Swapping side chains on a nanobody against a Clostridium thermarum DUF1919 protein

The target is a DUF1919 domain-containing protein from Clostridium thermarum, possibly just one domain of it: MMEEDRKKVLLNKDFTLISDDYWGGYIYKKFDLKYNSPFIWLIINPKDYLKLLKNLKFYLLENELVFLRIEELGFPIAVLGDILIYFKGYKSAEEADEKWRRRLKRINWDNLFVKMTVNDESEAAEFEKLEYKRKIAIRNNQAELDVVRWLNAG

The starting binder is a 126-residue nanobody: QVQLQESGGGLVQAGGSLRLSCAASGGTSSIPFMAWFRQAPGKAREFAAGIYWSGKKTDYEDSVKGRFTISRDNAKNTMYLQMNSLKPEDTAVYYCAAFEYPDGGGGDGFPIEAYWGKGTQVTVSS

Backbone model:
């Protein structure tokens, strides 16, 4: 974090951050905030993530996680509808399910921020067409984002 | 790319039986986990039954235990779902799913991929 960013005050603390990877969890942790999102310490591939975002409430409110029993991978993997979610930050399906269900109830639907890691322009274009007011596409070679400014602008 | 083709759906009276088939092609010779999911009108897609490559380890959704039996024939790359004692509540589109290791370097944290068939309709009348 730039020295100037350390002086900025985060004003918007009641946000729900939808994230396709660990970036979302790091933001909450950086500011010592309660996880108001189920998208914490997990990853979702770009194709499935775009599908999820196109019908977010359906996937989250009308589906339940179904965990695959592929234990040789060392972390839980679940199906939600027709997408895969990789719970890489969890030691068991039971832990992942409990935290998903509990954090799902914390979603602030009126204060959503959406982040996607993009690796090709087709994915980026598809993401930009989605009707989320506060969204950002992050590329691997992208300069550091001013997160406080982004979250406060919403 | 795994391609999945379901068959065996149809109309049956309550108490009857159907056998669904799912033929897999285009993938590796050993698909670690295959499953049947189902989606009733106005409801979310839900797990029904799953089977590992060995054929010895299976998993069932509670409402179908004892009535449905999943099996696979690895020589034919085909999975089966024997559905007995069918109820109107079993009416749904049944989807075959295969979960396979990605070809050539899906190593960026996505160790498996899901492939889906187009589904086959099962309608159970009273």
């Amino acid at each position: 974090m730039m020295e100037e960013d350390r002086k900025k005050v985060l004003l918007n603390k009641d946000f729900t951050l939808i994230s396709d990877d660990y970036w979302g969890g790091y933001i909450y942790k950086k500011f010592d905030l309660k996880y108001n999102s189920p998208f914490i310490w997990l990853i979702i591939n770009p194709k499935d993530y775009l599908k999820l975002l196109k019908n977010l409430k359906f996937y989250l409110l009308e589906n339940e996680l179904v965990f695959l029993r592929i234990e040789e991978l060392g972390f839980p993997i679940a199906v939600l509808g027709d997408i895969l979610i990789y719970f890489k930050g969890y030691k068991s399906a039971e832990e992942a399910d409990e935290k998903w269900r509990r954090r799902l109830k914390r979603i602030n639907w009126d204060n959503l921020f959406v982040k996607m890691t993009v690796n090709d322009e087709s994915e980026a274009a598809e993401f930009e067409k989605l009707e989320y007011k506060r969204k950002i596409a992050i590329r691997n070679n992208q300069a550091e984002l001013d997160v406080v400014r982004w979250l406060n602008a919403g | 790319q795994v391609q999945l083709q379901e068959s065996g759906g149809g109309l049956v009276q309550a108490g009857g039986s159907l056998r669904l088939s799912c033929a897999a092609s285009g993938g590796t010779s050993s698909i670690p986990f295959m499953a049947w999911f189902r989606q009733a009108p106005g409801k979310a897609r839900e797990f029904a039954a799953g089977i590992y490559w060995s054929g010895k380890k299976t998993d069932y959704e509670d409402s179908v235990k004892g009535r449905f039996t999943i099996s696979r024939d690895n020589a034919k790359n085909t999975m089966y779902l024997q559905m007995n004692s069918l109820k109107p509540e079993d009416t749904a589109v049944y989807y075959c799913a295969a979960f396979e290791y990605p070809d050539g370097g899906g190593g960026d944290g996505f160790p498996i991929e899901a492939y889906w068939g187009k589904g086959t309709q099962v309608t159970v009348s009273s």

The site centres on a hydrophobic patch of the target, made of V66, L68, V79, L84 and Y86 in strands and I70 in a loop. Around it lie the target's I43 to P46, its helical L73, and charged residues such as R69, E71, E72 and D82. The nanobody meets this surface with all three CDRs and with framework F37, F47 and W116. Numbering runs sequentially along each chain, not by an antibody scheme.

Every structure and effect here comes from a computed prediction, not a measurement. Each variant is built on and compared with the parent sequence, meaning the best design up to that point.

The first swap is P32→Y, in CDR1. Predicted affinity for the target improves. Proline makes no steady contact here, whereas tyrosine packs against the target's I70. The longer, aromatic side chain probably helps by reaching a hydrophobic surface that proline leaves unused. Y32 joins the parent sequence.

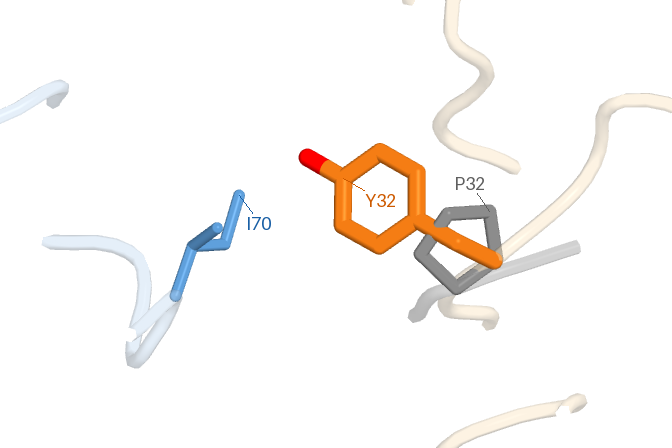
P32→Y beside the target's I70, with the old side chain in gray, the new one in orange and target residues in blue. Only one of the repeated predictions is pictured each time, with dashes for its possible hydrogen bonds; only those that persist from model to model count as bonds in the text.

Modelled affinity following A114→L, in CDR3, turns out much higher. Both side chains rest on the target's L84, so the partner is unchanged, but leucine offers more nonpolar surface and may fill the space better. The binder's Y32 also gains contact with the target's E72, so some of the benefit could be indirect. L114 is carried forward.

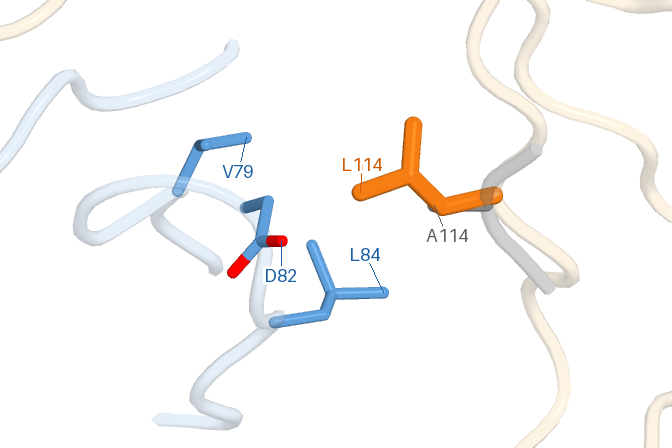
A114→L with the target's V79, D82 and L84.

Next come K57→P in CDR2 with D108→S and G109→D in CDR3, and if I had to sum up the prediction in a word, it'd be better. K57 gives up a salt bridge to the target's E71, and proline only grazes the target's R69. Position 108 has no steady contact either way. G109 brushes the target's I43 and K88, and D109 brushes I43 and Y86. These contacts don't explain the gain, and no single swap can take credit. All three enter the parent sequence.

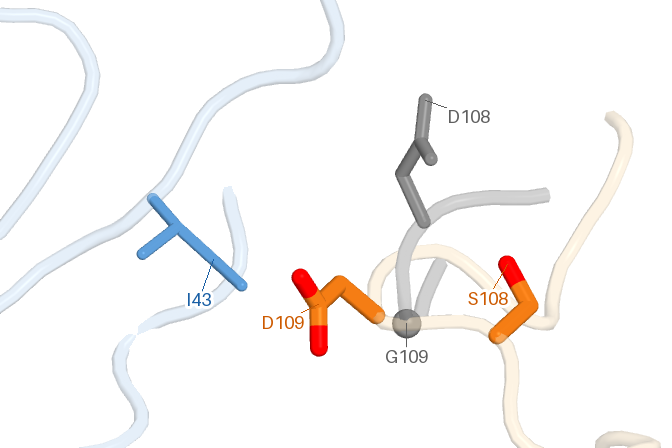
G109→D and D108→S with the target's I43.

The F99→Y variant, in CDR3, loses a great deal of predicted affinity. Phenylalanine lies against the target's L68 and V79, while tyrosine keeps only L68. The binder's P111 picks up the target's L73, but its W116 loses a hydrogen bond to the backbone of target D82. The added hydroxyl probably fits badly among these nonpolar side chains, where it needs both room and a polar partner. F99 stays.

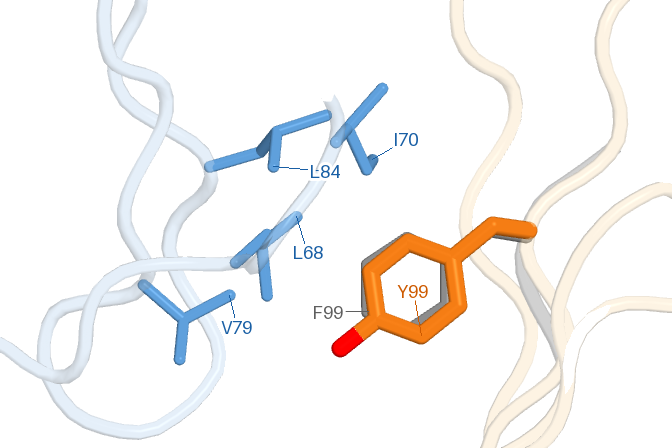
F99→Y with the target's L68, I70, V79 and L84.

Binding after Y52→W in CDR2, together with Y101→F and P111→H in CDR3, is predicted to be much weaker. In the parent sequence, Y52 hydrogen-bonds to the backbone of the target's R69, Y101 sits against its E72 and L73, and P111 rests on its Y86. The variant cannot be placed on the target with confidence, so there are no new contacts to compare. Any of the three swaps could be responsible, and none is kept.

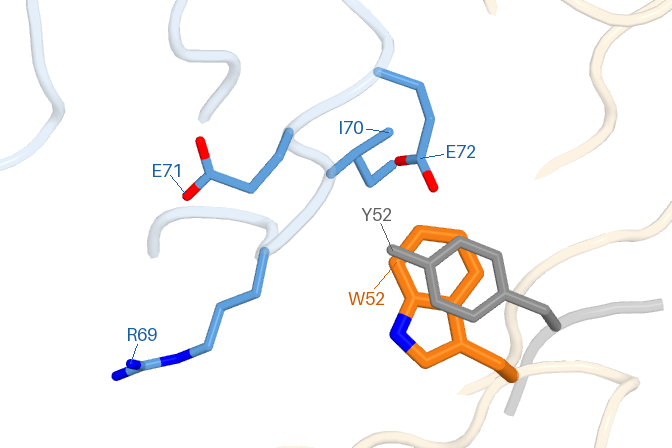
Y52→W with the target's R69, I70, E71 and E72.

Then there is Y32→W, in CDR1. Computed affinity worsens sharply. In the current parent sequence, tyrosine both packs on the target's I70 and hydrogen-bonds to its E72. Tryptophan keeps the packing and loses the bond. That suggests the position wants more than an aromatic ring: it also uses the hydroxyl at the tip, a good donor for a carboxylate. Y32 stays.

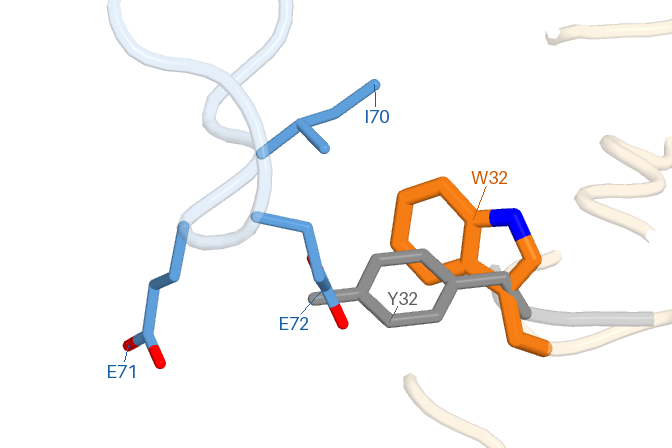
Y32→W with the target's I70, E71 and E72.

Predicted affinity following P111→G, in CDR3, comes out far lower. Proline's ring sits against the target's Y86, which glycine hardly reaches. The binder's F110 gains the target's F75 and K88, but its Y32 loses both I70 and the bond to E72, and its framework A44 leaves the target's N63. Glycine removes a packing surface and frees the backbone, so a looser CDR3 may be unsettling distant parts of the interface. Proline is retained.

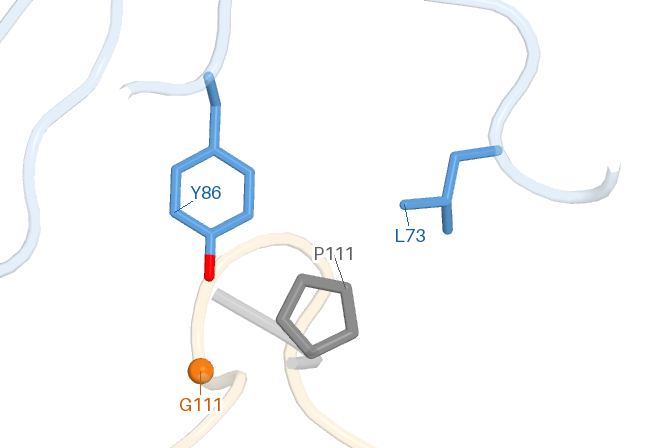
P111→G with the target's L73 and Y86.

Summed up in a word, the prediction for L114→R in CDR3 is worse. Arginine trades leucine's packing on the target's L84 for a salt bridge to its D48 and a hydrogen bond to the backbone of its D82. Meanwhile the binder's W116 loses its own bond to that backbone, and its A44 moves from the target's N63 to F58. The new polar contacts look attractive, but they have to pay for displaced water and apparently don't cover what is lost. L114 stays.

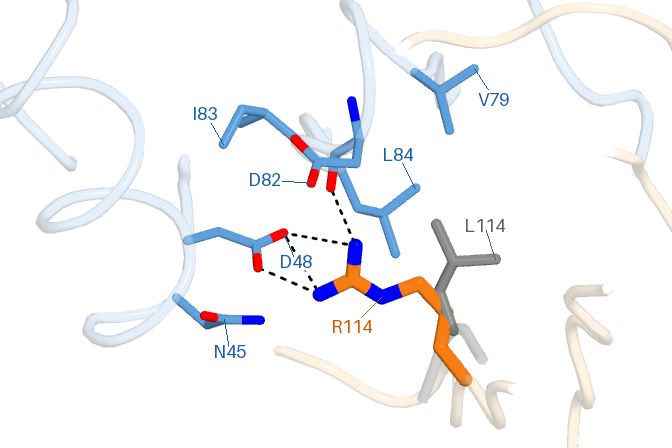
L114→R with the target's N45, D48, V79, D82, I83 and L84.

The F99→L variant, in CDR3, is expected to lose much of its affinity. Where phenylalanine spans the target's L68 and V79, leucine leaves the model without a reliable pose. Being hydrophobic is evidently not enough. Taken with the tyrosine result, this points to a close fit around a flat, nonpolar ring. The swap is dropped.

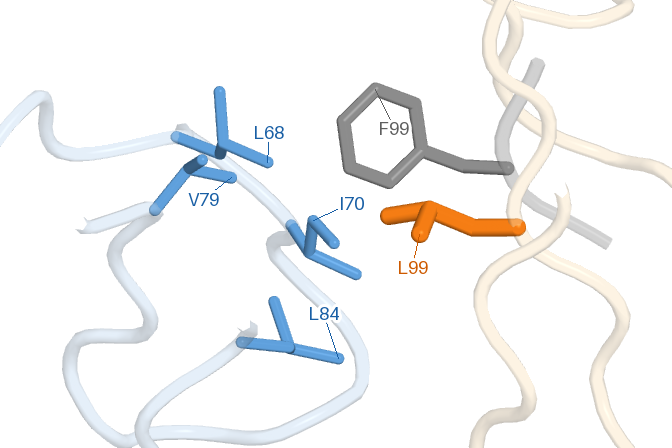
F99→L with the target's L68, I70, V79 and L84.

Modelled binding after F33→Y, in CDR1, is about the same. Either ring packs against the target's L68. Unlike position 99, this one seems to have room for a hydroxyl, though it finds no use for it. The parent sequence keeps F33.

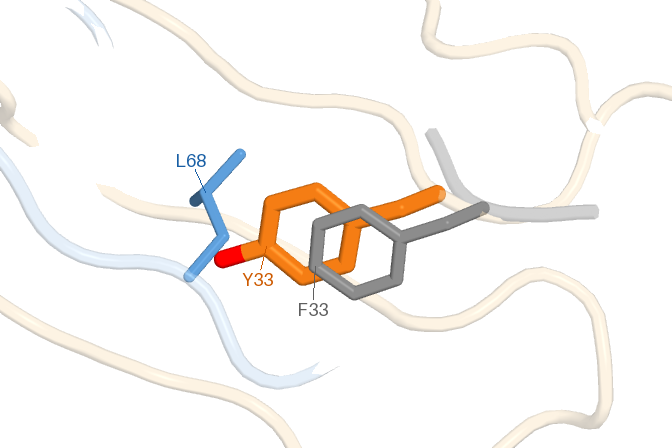
F33→Y with the target's L68.

Next are Y52→R and P57→K, both in CDR2. Predicted affinity improves. Y52's hydrogen bond to the backbone of target R69 disappears, as does P57's faint touch on that residue, and neither new side chain holds a steady contact. The restored K57 does not recover its salt bridge to the target's E71. Extra positive charge might suit the nearby acidic residues, but that is a guess, since the contacts don't account for the result. Both swaps are carried forward.

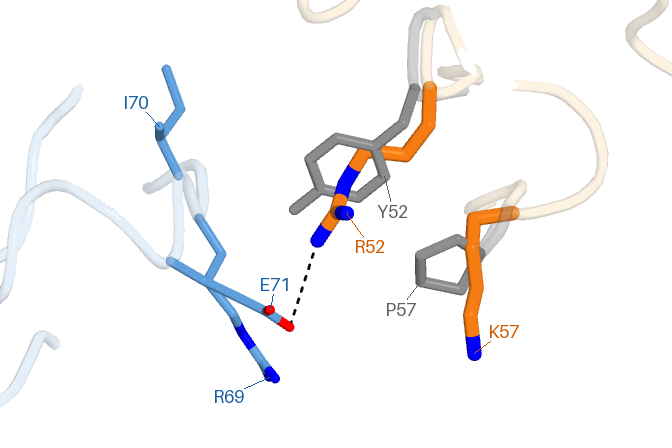
Y52→R and P57→K with the target's R69, I70 and E71.

Computed affinity following F99→N and I112→V, both in CDR3, turns out much lower. F99's packing on the target's L68 and V79 gives way to asparagine skimming L84 and Y86. I112 had nestled among the target's I70, L73, L84 and Y86, with a backbone hydrogen bond to Y86, whereas V112 makes only a backbone bond to N45. The whole pose shifts, and the binder's Y32 slides from the target's I70 and the E72 side chain to E71, L73 and the E72 backbone. I suspect the small, polar asparagine, given the other results at 99, but this pair doesn't isolate it. Neither swap is kept.

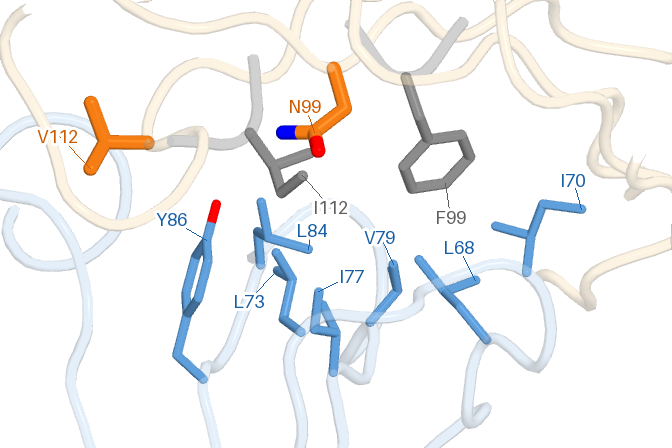
I112→V and F99→N with the target's L68, I70, L73, I77, V79, L84 and Y86.

If I had to sum up the prediction for F110→I in CDR3, it'd be far worse. Phenylalanine covers the target's I43, I44, N45 and Y86, while isoleucine has no steady contact at all. The binder's Y32 also lets go of the target's E72, and its Y101 of I70. A new salt bridge from binder D109 to target K88 and renewed packing of binder L114 on target L84 fail to compensate. The shorter, branched side chain probably can't reach across this surface as the ring does. F110 stays.

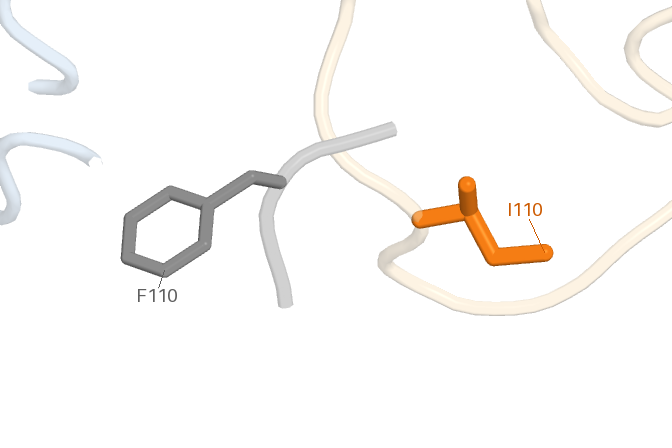
F110→I, with the old binder laid onto the new pose and no target residue close enough to be drawn.

The Y32→W variant, now made on the parent sequence carrying R52 and K57, loses a lot of predicted affinity. Tryptophan again holds the target's I70 but gives up E72, both the packing and the hydrogen bond. The binder's D109 gains a backbone bond to the target's K88, and its F47 loses the target's L68. The same loss on two backgrounds strengthens the case for tyrosine's hydroxyl, and Y32 remains.

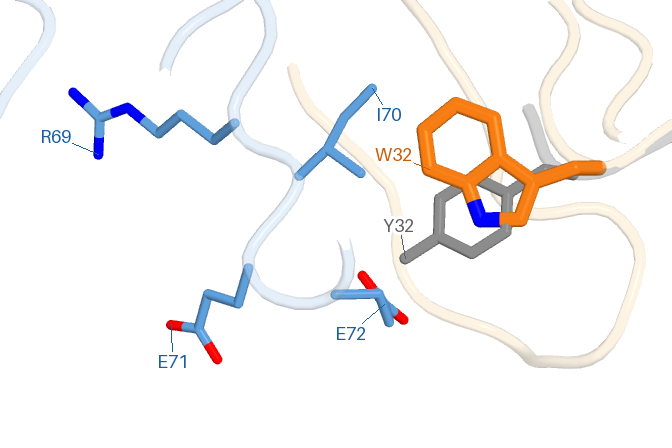
Y32→W with the target's R69, I70, E71 and E72.

Binding after L114→W, in CDR3, is predicted to be far weaker. In this parent sequence leucine only lightly touches the target's V79, D82, I83 and L84, which might suggest spare room, yet tryptophan yields no confident placement of the binder. The rigid double ring may simply be too large. Of the side chains tried here, the medium-sized nonpolar one fares best, and L114 is kept.

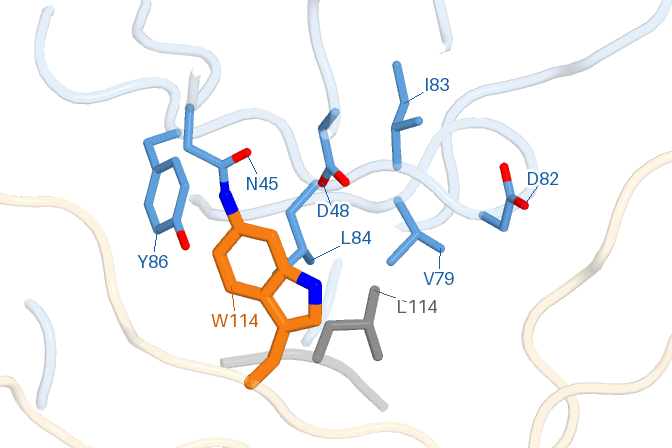
L114→W with the target's N45, D48, V79, D82, I83, L84 and Y86.

Then come R52→N in CDR2 with D109→I and I112→V in CDR3. Predicted affinity worsens. Position 52 has no steady contact before or after, and position 109 still just brushes the target's I43 and Y86. V112 keeps the target's I70, L84 and Y86 and the backbone bond, but exchanges L73 for I77, while the binder's F47 loses the target's L68. The cost can't be assigned to one swap. Valine can evidently occupy this spot, which fits asparagine being the larger problem in the earlier pair. The parent sequence is unchanged.

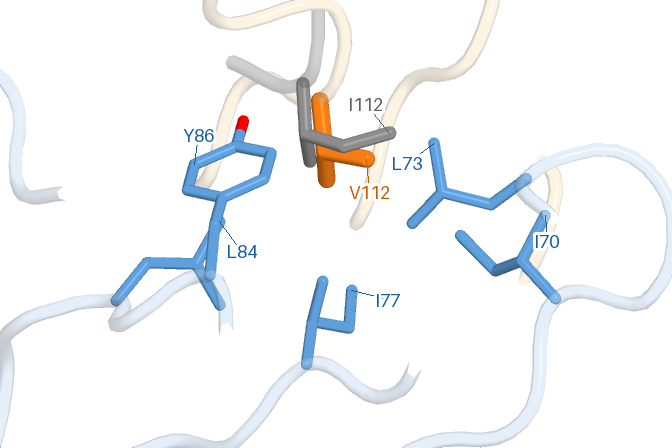
I112→V with the target's I70, L73, I77, L84 and Y86.

The best design overall is the one reached with Y52→R and P57→K. It differs from the start by P32→Y, Y52→R, D108→S, G109→D and A114→L, and is predicted to bind far better, with a confidently modelled interface: QVQLQESGGGLVQAGGSLRLSCAASGGTSSIYFMAWFRQAPGKAREFAAGIRWSGKKTDYEDSVKGRFTISRDNAKNTMYLQMNSLKPEDTAVYYCAAFEYPDGGGGSDFPIELYWGKGTQVTVSS

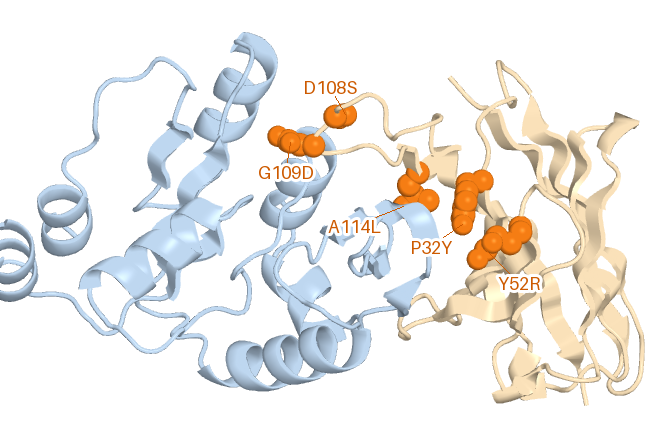
The final complex, with the target in pale blue, the binder in pale orange and the side chains that differ from the start as orange spheres.

For this target, the predictions favor well-fitted hydrophobic packing, mostly from CDR3. They want phenylalanine at binder position 99 against the target's L68 and V79, and at 110 across its I43 to N45 and Y86. They favor proline at 111 against target Y86, and leucine at 114 near target L84. The best design also keeps I112 among the target's I70, L73, L84 and Y86, with its backbone bond to Y86, though that position was never changed alone. In CDR1, position 32 does best with tyrosine, which pairs packing on target I70 with a hydrogen bond to E72, while 33 accepts phenylalanine or tyrosine.

The binder's Y101 and framework F37, A44, F47 and W116 complete the modelled interface, but were not tested individually. Positions 52, 57, 108 and 109 contribute little direct contact in the best design, and their preferences remain uncertain. The predictions argue against a hydroxyl or a smaller side chain at 99, isoleucine at 110, glycine at 111, tryptophan at 32 or 114, and trading leucine at 114 for arginine's salt bridge.